# An antibody Fv against a bacterial MmcQ/YjbR family protein

The starting design was an antibody Fv modelled against a bacterial MmcQ/YjbR family DNA-binding protein, where it covered a patch of strands and the surrounding loops. All structures here were computed, and every binding outcome was judged from them rather than measured.

Target sequence: MDGDQVRNWLRGQPGASETTPFGPDALVYKVGGKMFAVTPLDGSTVTLKCDPGWASVLRAQHSQITPGYHTNKRHWNTVRIDAALPSDLVLEMLEHSYTLVVDSLSRPARSRLRSSS

Starting design: VH: EVQLVESGGDLVKPGGSLKLSCAASGFTLEDYEVSWVRQTPDKRLEWVATISQGDKKQYYPDTVKGRFTISRDNAKNTLYLQMSSLKSEDTAMYYCTRDLEIGEFLLYALAYWGQGTSVTVSS VL: NIMMTQSPSSLAVSAGEKVTMNCKSSQSVKPSMFFRNDLAWYQQKPGQSPKLLIYWISYRHSGVPDRFTGSGSGTDFTLTISSVQTEDLAVYYCHQNTGDGRITFGGGTKLEIK

Predicted starting complex, target first:
Amino acid sequence: MDGDQVRNWLRGQPGASETTPFGPDALVYKVGGKMFAVTPLDGSTVTLKCDPGWASVLRAQHSQITPGYHTNKRHWNTVRIDAALPSDLVLEMLEHSYTLVVDSLSRPARSRLRSSS
Amino acid sequence: EVQLVESGGDLVKPGGSLKLSCAASGFTLEDYEVSWVRQTPDKRLEWVATISQGDKKQYYPDTVKGRFTISRDNAKNTLYLQMSSLKSEDTAMYYCTRDLEIGEFLLYALAYWGQGTSVTVSS
Amino acid sequence: NIMMTQSPSSLAVSAGEKVTMNCKSSQSVKPSMFFRNDLAWYQQKPGQSPKLLIYWISYRHSGVPDRFTGSGSGTDFTLTISSVQTEDLAVYYCHQNTGDGRITFGGGTKLEIK
């Protein structure tokens, strides 16, 4: 997956919003008011929420996956978007981040997402 | 709430050693970059040491490198500064500090400070 | 090695007056979510620990009154207090933080109220 494909996937998620709360150089993706992804405009990386156990395994197996920059490193990974990572792994990490954040939402917020999808 | 409480400051002779502690509560110390900053008698602030999340890297200015060691005990949620070969210019109030966090972002501005612990190096 | 210079070293004003103090760095500042290079301002009242006022050049920390404004770009930055209150008596410090873990403070500006 390239940077454009990643951003298109992020924008396409139910209830997703794209904002720039820290200036124009960083795109922040939220669902239910909570962040699930951050990416630079050039699409060179994506920072994603991750289960701490899996985050540690991913970092050990792939040099492209590092602790999240400007984030709690137990729960966030920064993923370099290049041709070296399998597209199905990148997609799995994207889906995992979105799912973790949706599962953390209040019942009213989750219900709103399901009815709008 | 986030709290930082320094202890272990004392009067020490030149060439001596001292270990400072900073007890952290309200957050998991291992998940943050934390620093020691000192304030000398002339009121200047001077950075002394930083330890990265997960203890991967430690940083020091040249003025203390080789003499000071930052560490933490994650089981006790406590930060340490081991000082050796102490000099009169190490006389200061020593603060431990933690970075600002907004919406799970760490912004590396020193938002939390303890009350400080006083170190005097004098013969 | 970053050098931070603050001016003036001290000033005295009457309550209600506007105050501007300056901070100059030997290295350009550009805050980003993808690297560390930022500038912050701190207030230290007599007998207290330093307190964060401004981060990322211009963002007010929670609880900081809106009379405090940070501005600037490149190597030149200012802290402005639009209408000084008596409780603003303090020393003000600027600070730059970089990706190599280096933290540098300015020498401070002491604000006194007449």
């Amino acid at each position: 997956m390239d940077g454009d494909q990643v951003r298109n996937w992020l924008r396409g998620q139910p209830g997703a919003s794209e904002t720039t709360p820290f200036g124009p150089d960083a795109l922040v993706y939220k669902v239910g008011g909570k962040m699930f992804a951050v990416t630079p405009l050039d699409g060179s990386t994506v920072t994603l929420k991750c289960d701490p156990g899996w985050a540690s395994v991913l970092r050990a197996q792939h040099s492209q996956i590092t602790p999240g920059y400007h984030t709690n490193k137990r729960h966030w990974n920064t993923v370099r978007i290049d041709a070296a990572l399998p597209s199905d792994l990148v997609l799995e990490m994207l889906e995992h981040s979105y799912t973790l954040v949706v599962d953390s939402l209040s019942r009213p917020a989750r219900s709103r997402l399901r009815s709008s999808s | 709430e986030v709290q930082l409480v320094e202890s272990g400051g004392d009067l020490v002779k030149p060439g001596g050693s001292l270990k400072l502690s900073c007890a952290a509560s309200g957050f998991t110390l291992e998940d943050y970059e934390v620093s020691w900053v000192r304030q000398t008698p002339d009121k200047r602030l001077e950075w002394v040491a930083t330890i990265s999340q997960g203890d991967k890297k430690q940083y020091y200015p040249d003025t203390v490198k080789g003499r000071f060691t930052i560490s933490r005990d994650n089981a006790k949620n406590t930060l340490y500064l081991q000082m050796s070969s102490l000099k009169s210019e190490d006389t200061a109030m020593y603060y431990c500090t933690r970075d600002l966090e907004i919406g799970e972002f760490l912004l590396y501005a020193l938002a939390y400070w303890g009350q400080g612990t006083s170190v005097t190096v004098s013969s | 090695n970053i050098m931070m210079t603050q001016s003036p070293s001290s000033l005295a004003v009457s309550a209600g007056e506007k105050v501007t103090m300056n901070c100059k760095s030997s290295q350009s500042v550009k805050p980003s979510m993808f690297f560390r290079n930022d500038l912050a301002w701190y207030q230290q009242k007599p007998g207290q620990s330093p307190k964060l006022l401004i981060y990322w050049i211009s963002y007010r920390h929670s609880g900081v009154p809106d009379r405090f404004t940070g501005s600037g770009s490149g190597t030149d930055f200012t802290l402005t207090i639009s209408s000084v209150q008596t409780e603003d008596l303090a020393v003000y410090y600027c600070h730059q933080n970089t990706g190599d873990g280096r933290i540098t403070f300015g020498g401070g500006t002491k604000l006194e109220i007449k």

Binder residues are marked VH or VL, and numbering is sequential along each chain. In CDR-H3, VH F105 lay against target F22, M35, V38, H70 and T71, while the VH L106 backbone hydrogen-bonded to target H70. In CDR-L1, VL F34 covered target A26, V38, T39 and P40. CDR-H1 and CDR-H2 met the polar target loop from T71 to R74.

## 1. VL M33P

VL M33P was strongly disfavored by the calculation, leaving the start as the incumbent. The methionine had rested on target F22, A26 and H70, whereas the variant could not be placed reliably. Proline may both have removed that packing and distorted CDR-L1.

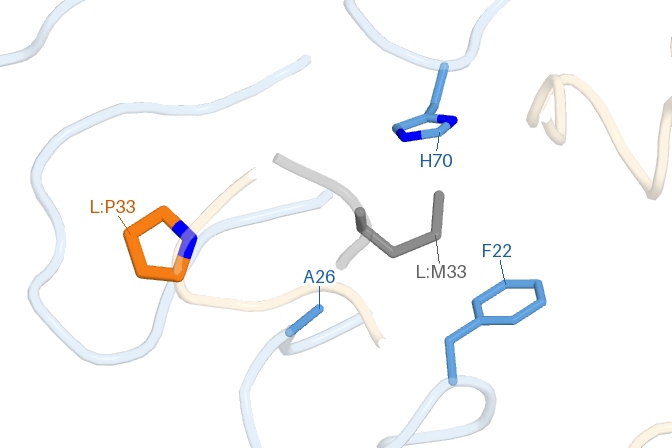
VL M33P laid onto the earlier pose, with the old side chain gray, the new one orange and target F22, A26 and H70 blue. These views use one predicted model apiece and draw its polar contacts as dashes; some don't hold up in repeat predictions, and the text doesn't count them.

## 2. VL F34I

VL F34I was expected to reduce affinity. The ring had spanned target A26 and V38 to P40; with isoleucine, the binding geometry was uncertain. Both residues are hydrophobic, so branching close to the backbone may have been the difficulty.

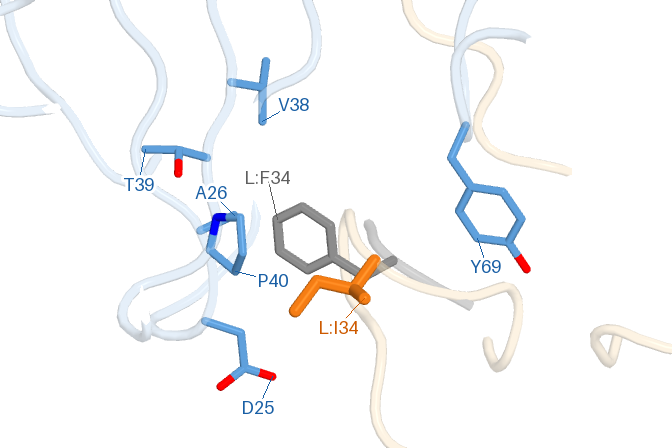
VL F34I beside target A26, V38, T39 and P40.

## 3. VH E104S and F105R

VH E104S with VH F105R gave a far poorer predicted binder, with no dependable model of the complex. The glutamate had formed a salt bridge with target K49 and a hydrogen bond with target W76. The phenylalanine had occupied the patch around target F22 and M35, where burying arginine's charge would probably be costly, though either edit could have been responsible.

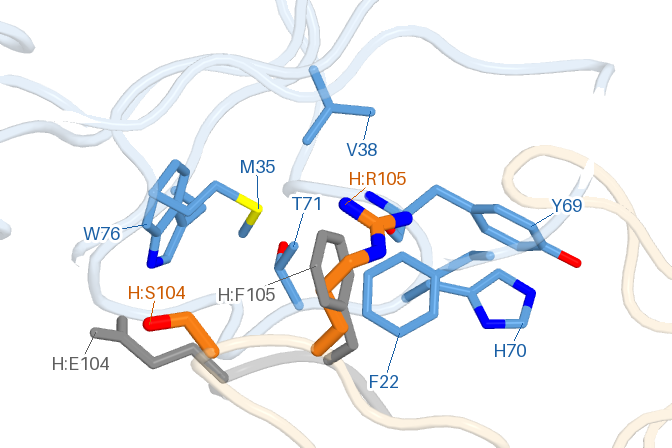
VH E104S and F105R with target F22, M35, V38 and W76.

## 4. VL F34E

The predicted effect of VL F34E was strongly negative, and no convincing placement emerged. The ring's former site around target A26, V38 and P40 was largely nonpolar, so a carboxylate would presumably shed water there with little compensation.

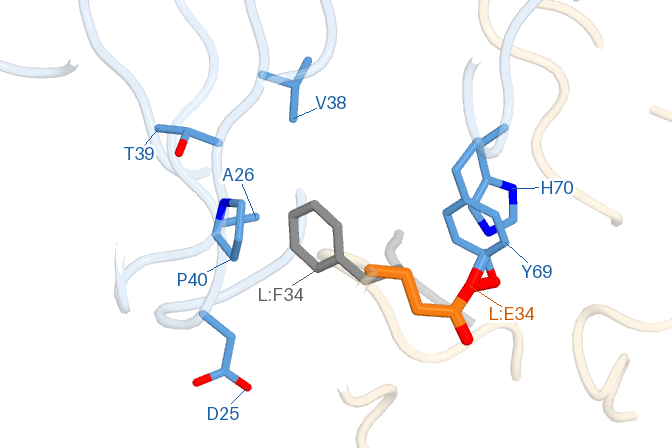
VL F34E near target D25, A26, V38 and P40.

## 5. VH G103A and VL R36Q

Together, VH G103A and VL R36Q were expected to hurt. The glycine had only grazed target M35, while the arginine had lain against target Y69 and bonded to it through the binder's backbone. The variant's orientation was unresolved, so reduced loop freedom and lost packing both remained possible causes.

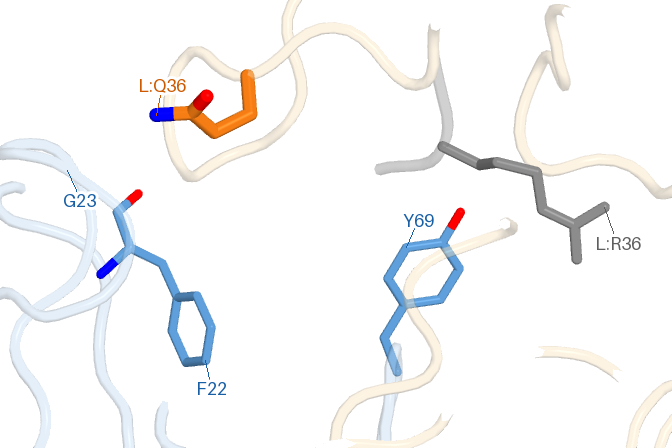
VL R36Q laid onto the earlier pose, with target F22, G23 and Y69.

## 6. VH G54Y and F105I

VH G54Y with VH F105I was expected to enhance affinity greatly, and this variant became the incumbent. Where glycine had made no lasting contact, the CDR-H2 tyrosine hydrogen-bonded to target N72 and leaned on target R74. Isoleucine kept only target F22 and M35 of the ring's partners.

Nearby, VH E30 gained a salt bridge to target R74, while VH E104 lost its bridge to target K49 and VH D31 left target N72. A fuller hold on the polar loop and an easier CDR-H3 fit were both plausible, but the step did not separate them.

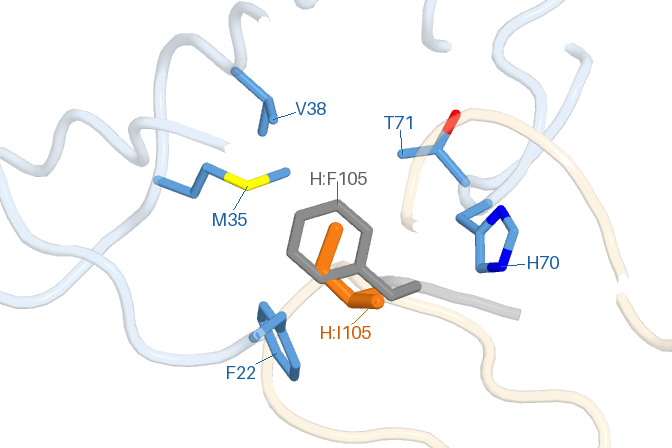
VH F105I among target F22, M35, V38, H70 and T71.

## 7. VH Y54Q and E104D

The calculation disfavored VH Y54Q with VH E104D. Glutamine lost the tyrosine's bond to target N72 and merely brushed target R74, which gained a salt bridge from VH D31. Aspartate touched target W76 as glutamate had, so the contacts tentatively pointed to the missing tyrosine.

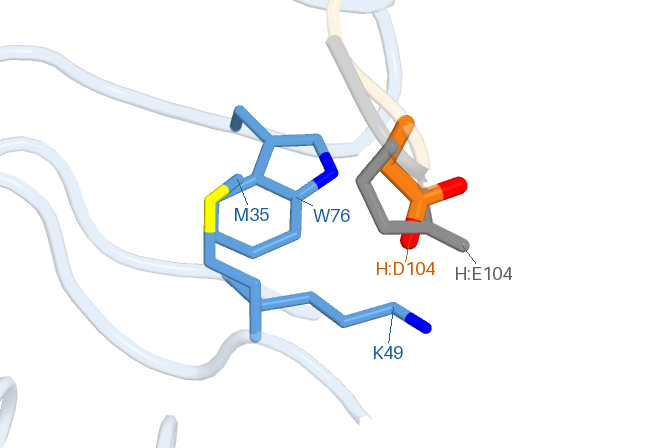
VH E104D with target M35, K49 and W76.

## 8. VL F34L and R36F

VL F34L with VL R36F left predicted binding about the same, and neither was kept. Leucine retained target A26 and P40 but exchanged target V38 and T39 for Y69. The new phenylalanine still lay against target Y69, without the backbone hydrogen bond. These and other shifts across the interface may have balanced out.

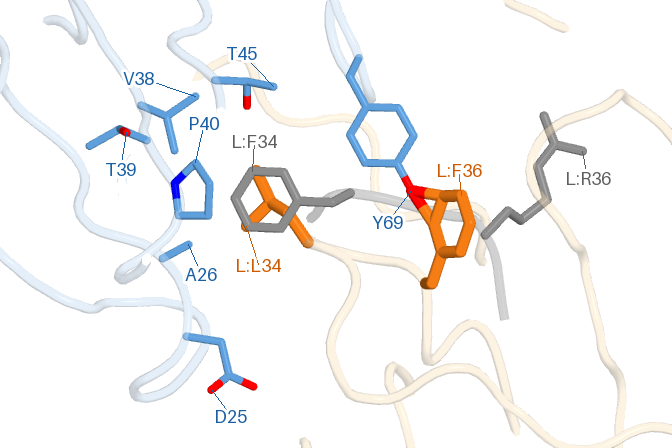
VL F34L and R36F beside target A26, V38, P40 and Y69.

## 9. VL F34M

VL F34M produced a better predicted binder and was carried forward. Methionine preserved the contacts with target A26, V38, T39 and P40 and added target Y69. Elsewhere, VH Y54 reached target K73 and VL M33 left target F22, among other adjustments. A flexible, unbranched, nonpolar chain seemingly followed this surface better than a ring, a branch or a charge.

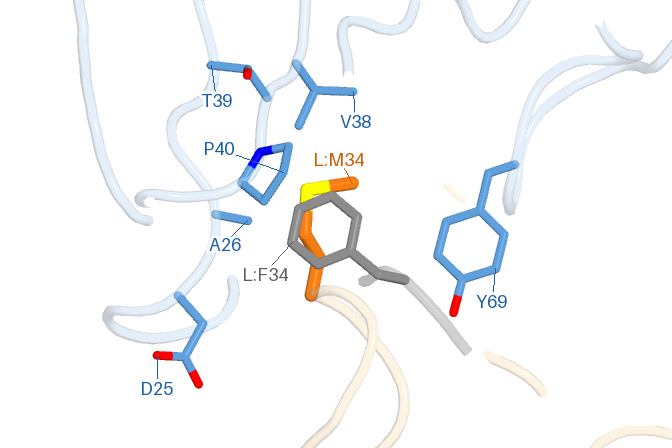
VL F34M, with the old binder laid onto the new pose, near target A26, V38, T39, P40 and Y69.

## 10. VH Q53D

VH Q53D was expected to reduce affinity relative to the new incumbent. Glutamine had hydrogen-bonded to the backbone of target T71 and K73. The shorter aspartate kept the latter bond and engaged target N72, which lost its bond to VH Y54. New contacts from VH D31 apparently did not make up the difference.

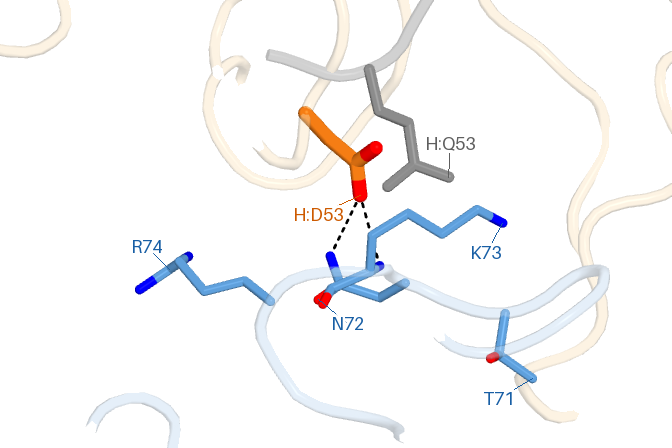
VH Q53D against target T71, N72, K73 and R74.

## 11. VH E30W and I105W

For VH E30W with VH I105W, the predicted effect was sharply negative, and the complex could not be modelled with confidence. The glutamate had paired with target R74, and the isoleucine had sat on target F22 and M35. Lost charge pairing, crowding by tryptophan, or both could have explained the result.

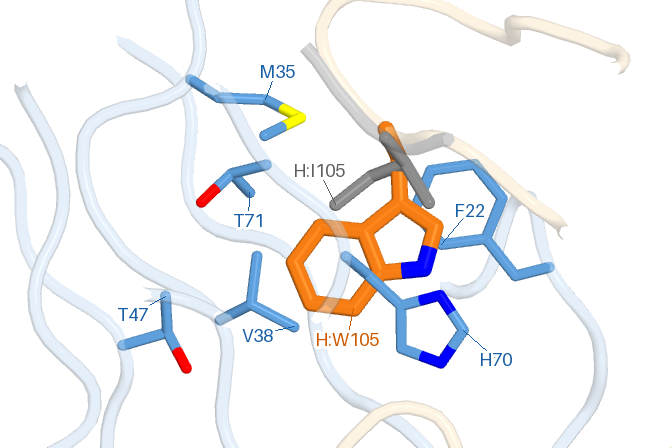
VH I105W among target F22, M35, V38 and H70.

## 12. VH Q53D and VL Y59N

VH Q53D combined with VL Y59N made a poorer predicted binder. Aspartate formed a salt bridge with target K73, but the bond to the target T71 backbone vanished again, as did that between VH Y54 and target N72. In CDR-L2, asparagine gave up the tyrosine's contact with target F22 and its bond to the target G23 backbone.

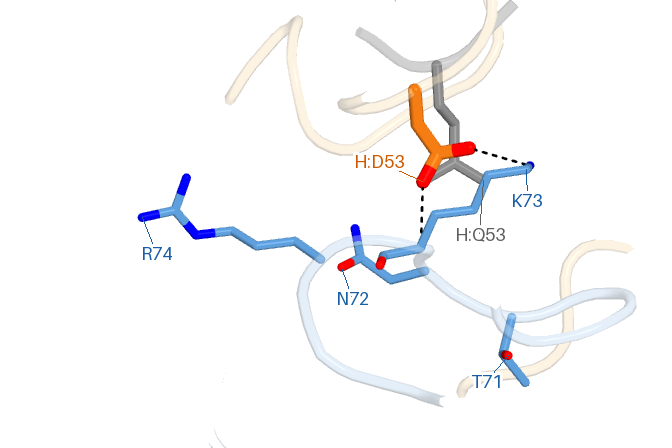
VH Q53D beside the target loop from T71 to R74.

## 13. VL Y59N

Alone, VL Y59N was roughly neutral in the calculation, and the incumbent stood. The contacts with target F22 and G23 disappeared as before, suggesting that they contributed little and that VH Q53D had caused the preceding decline.

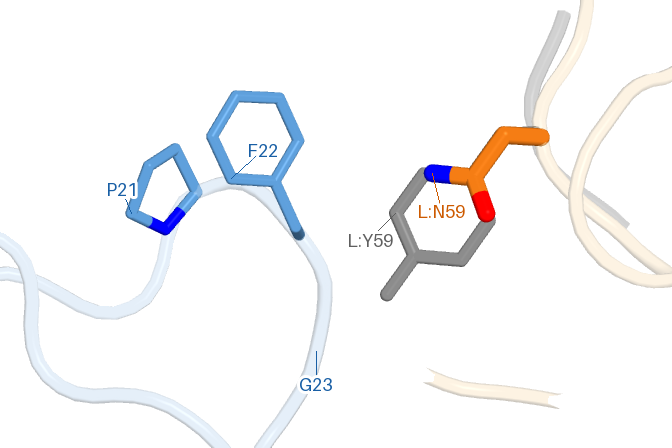
VL Y59N near target P21, F22 and G23.

## 14. VH Q53D and Y108P

VH Q53D with VH Y108P was expected to hurt severely. Aspartate paired with target K73 but made neither of the glutamine's bonds to the target backbone, and proline lost the tyrosine's packing against target H70. The penalty exceeded that of aspartate alone, implicating the proline, which may also have bent CDR-H3.

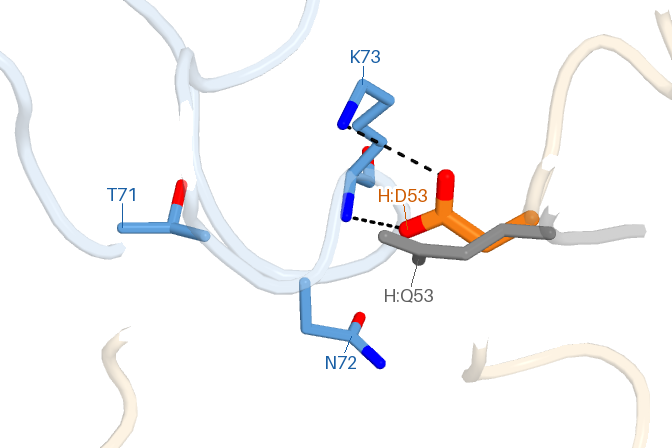
VH Q53D with target T71, N72 and K73.

## 15. VH Y54F and I105F

VH Y54F with VH I105F was heavily disfavored by the calculation. Lacking a hydroxyl, VH F54 stayed on target K73 and R74 but lost the bond to target N72. VH F105 added target V28, V38 and T71 to the isoleucine's partners, while VH L106, VL M34 and VL F35 each lost some packing. The larger residue may have displaced its neighbors, although its effect could not be separated from that of the hydroxyl.

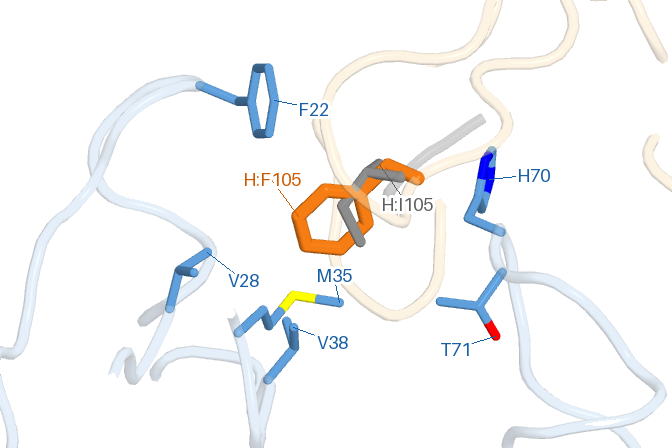
VH I105F among target F22, V28, M35, V38 and T71.

## 16. VL M33R

VL M33R made little difference to predicted affinity and was not adopted. In the incumbent, the methionine only skimmed target Y69. Arginine reached target P40, formed a salt bridge with target D42 and hydrogen-bonded to target S44. These contacts did not explain the lack of gain, though competition from water often offsets exposed polar bonds.

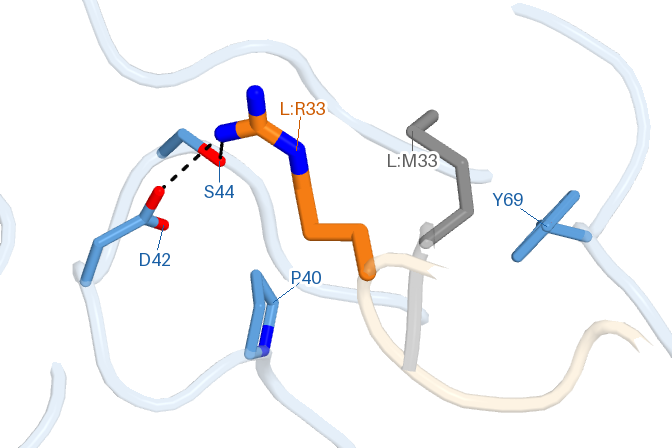
VL M33R with target P40, D42, S44 and Y69.

## The resulting design

The best design overall was the incumbent from step 9. Carrying VH G54Y, VH F105I and VL F34M, it was a far better predicted binder than the start, with a confidently modelled interface.

Final design: VH: EVQLVESGGDLVKPGGSLKLSCAASGFTLEDYEVSWVRQTPDKRLEWVATISQYDKKQYYPDTVKGRFTISRDNAKNTLYLQMSSLKSEDTAMYYCTRDLEIGEILLYALAYWGQGTSVTVSS VL: NIMMTQSPSSLAVSAGEKVTMNCKSSQSVKPSMMFRNDLAWYQQKPGQSPKLLIYWISYRHSGVPDRFTGSGSGTDFTLTISSVQTEDLAVYYCHQNTGDGRITFGGGTKLEIK

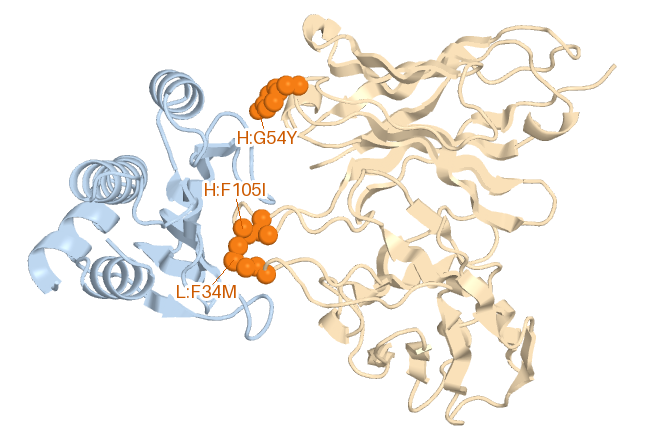
The final complex, with the target pale blue, the binder pale orange and side chains that differ from the start as orange spheres.

## What the target wanted

On the nonpolar surface around target F22, A26, M35 and V38, the predictions favored hydrophobic side chains of moderate size. Methionine at VL 34 helped by itself, whereas isoleucine at VH 105 was only introduced as part of a pair. Around them, VL F35, VL W56, VH I102 and VH L107 gathered on target F22, while VH L106 and VH Y108 held target H70.

Along the target loop from T71 to R74, the favored arrangement combined glutamine at VH 53 to reach the backbone, tyrosine at VH 54 to supply both ring and hydroxyl, and glutamate at VH 30 opposite target R74.

The calculation disfavored glutamate or isoleucine at VL 34, aspartate at VH 53 and proline at VL 33. It also disfavored pairs of edits that put proline at VH 108, or arginine or an aromatic ring at VH 105. Arginine at VL 33 and asparagine at VL 59 were tolerated without benefit, suggesting that fit at the main positions mattered more to predicted binding than additional contacts.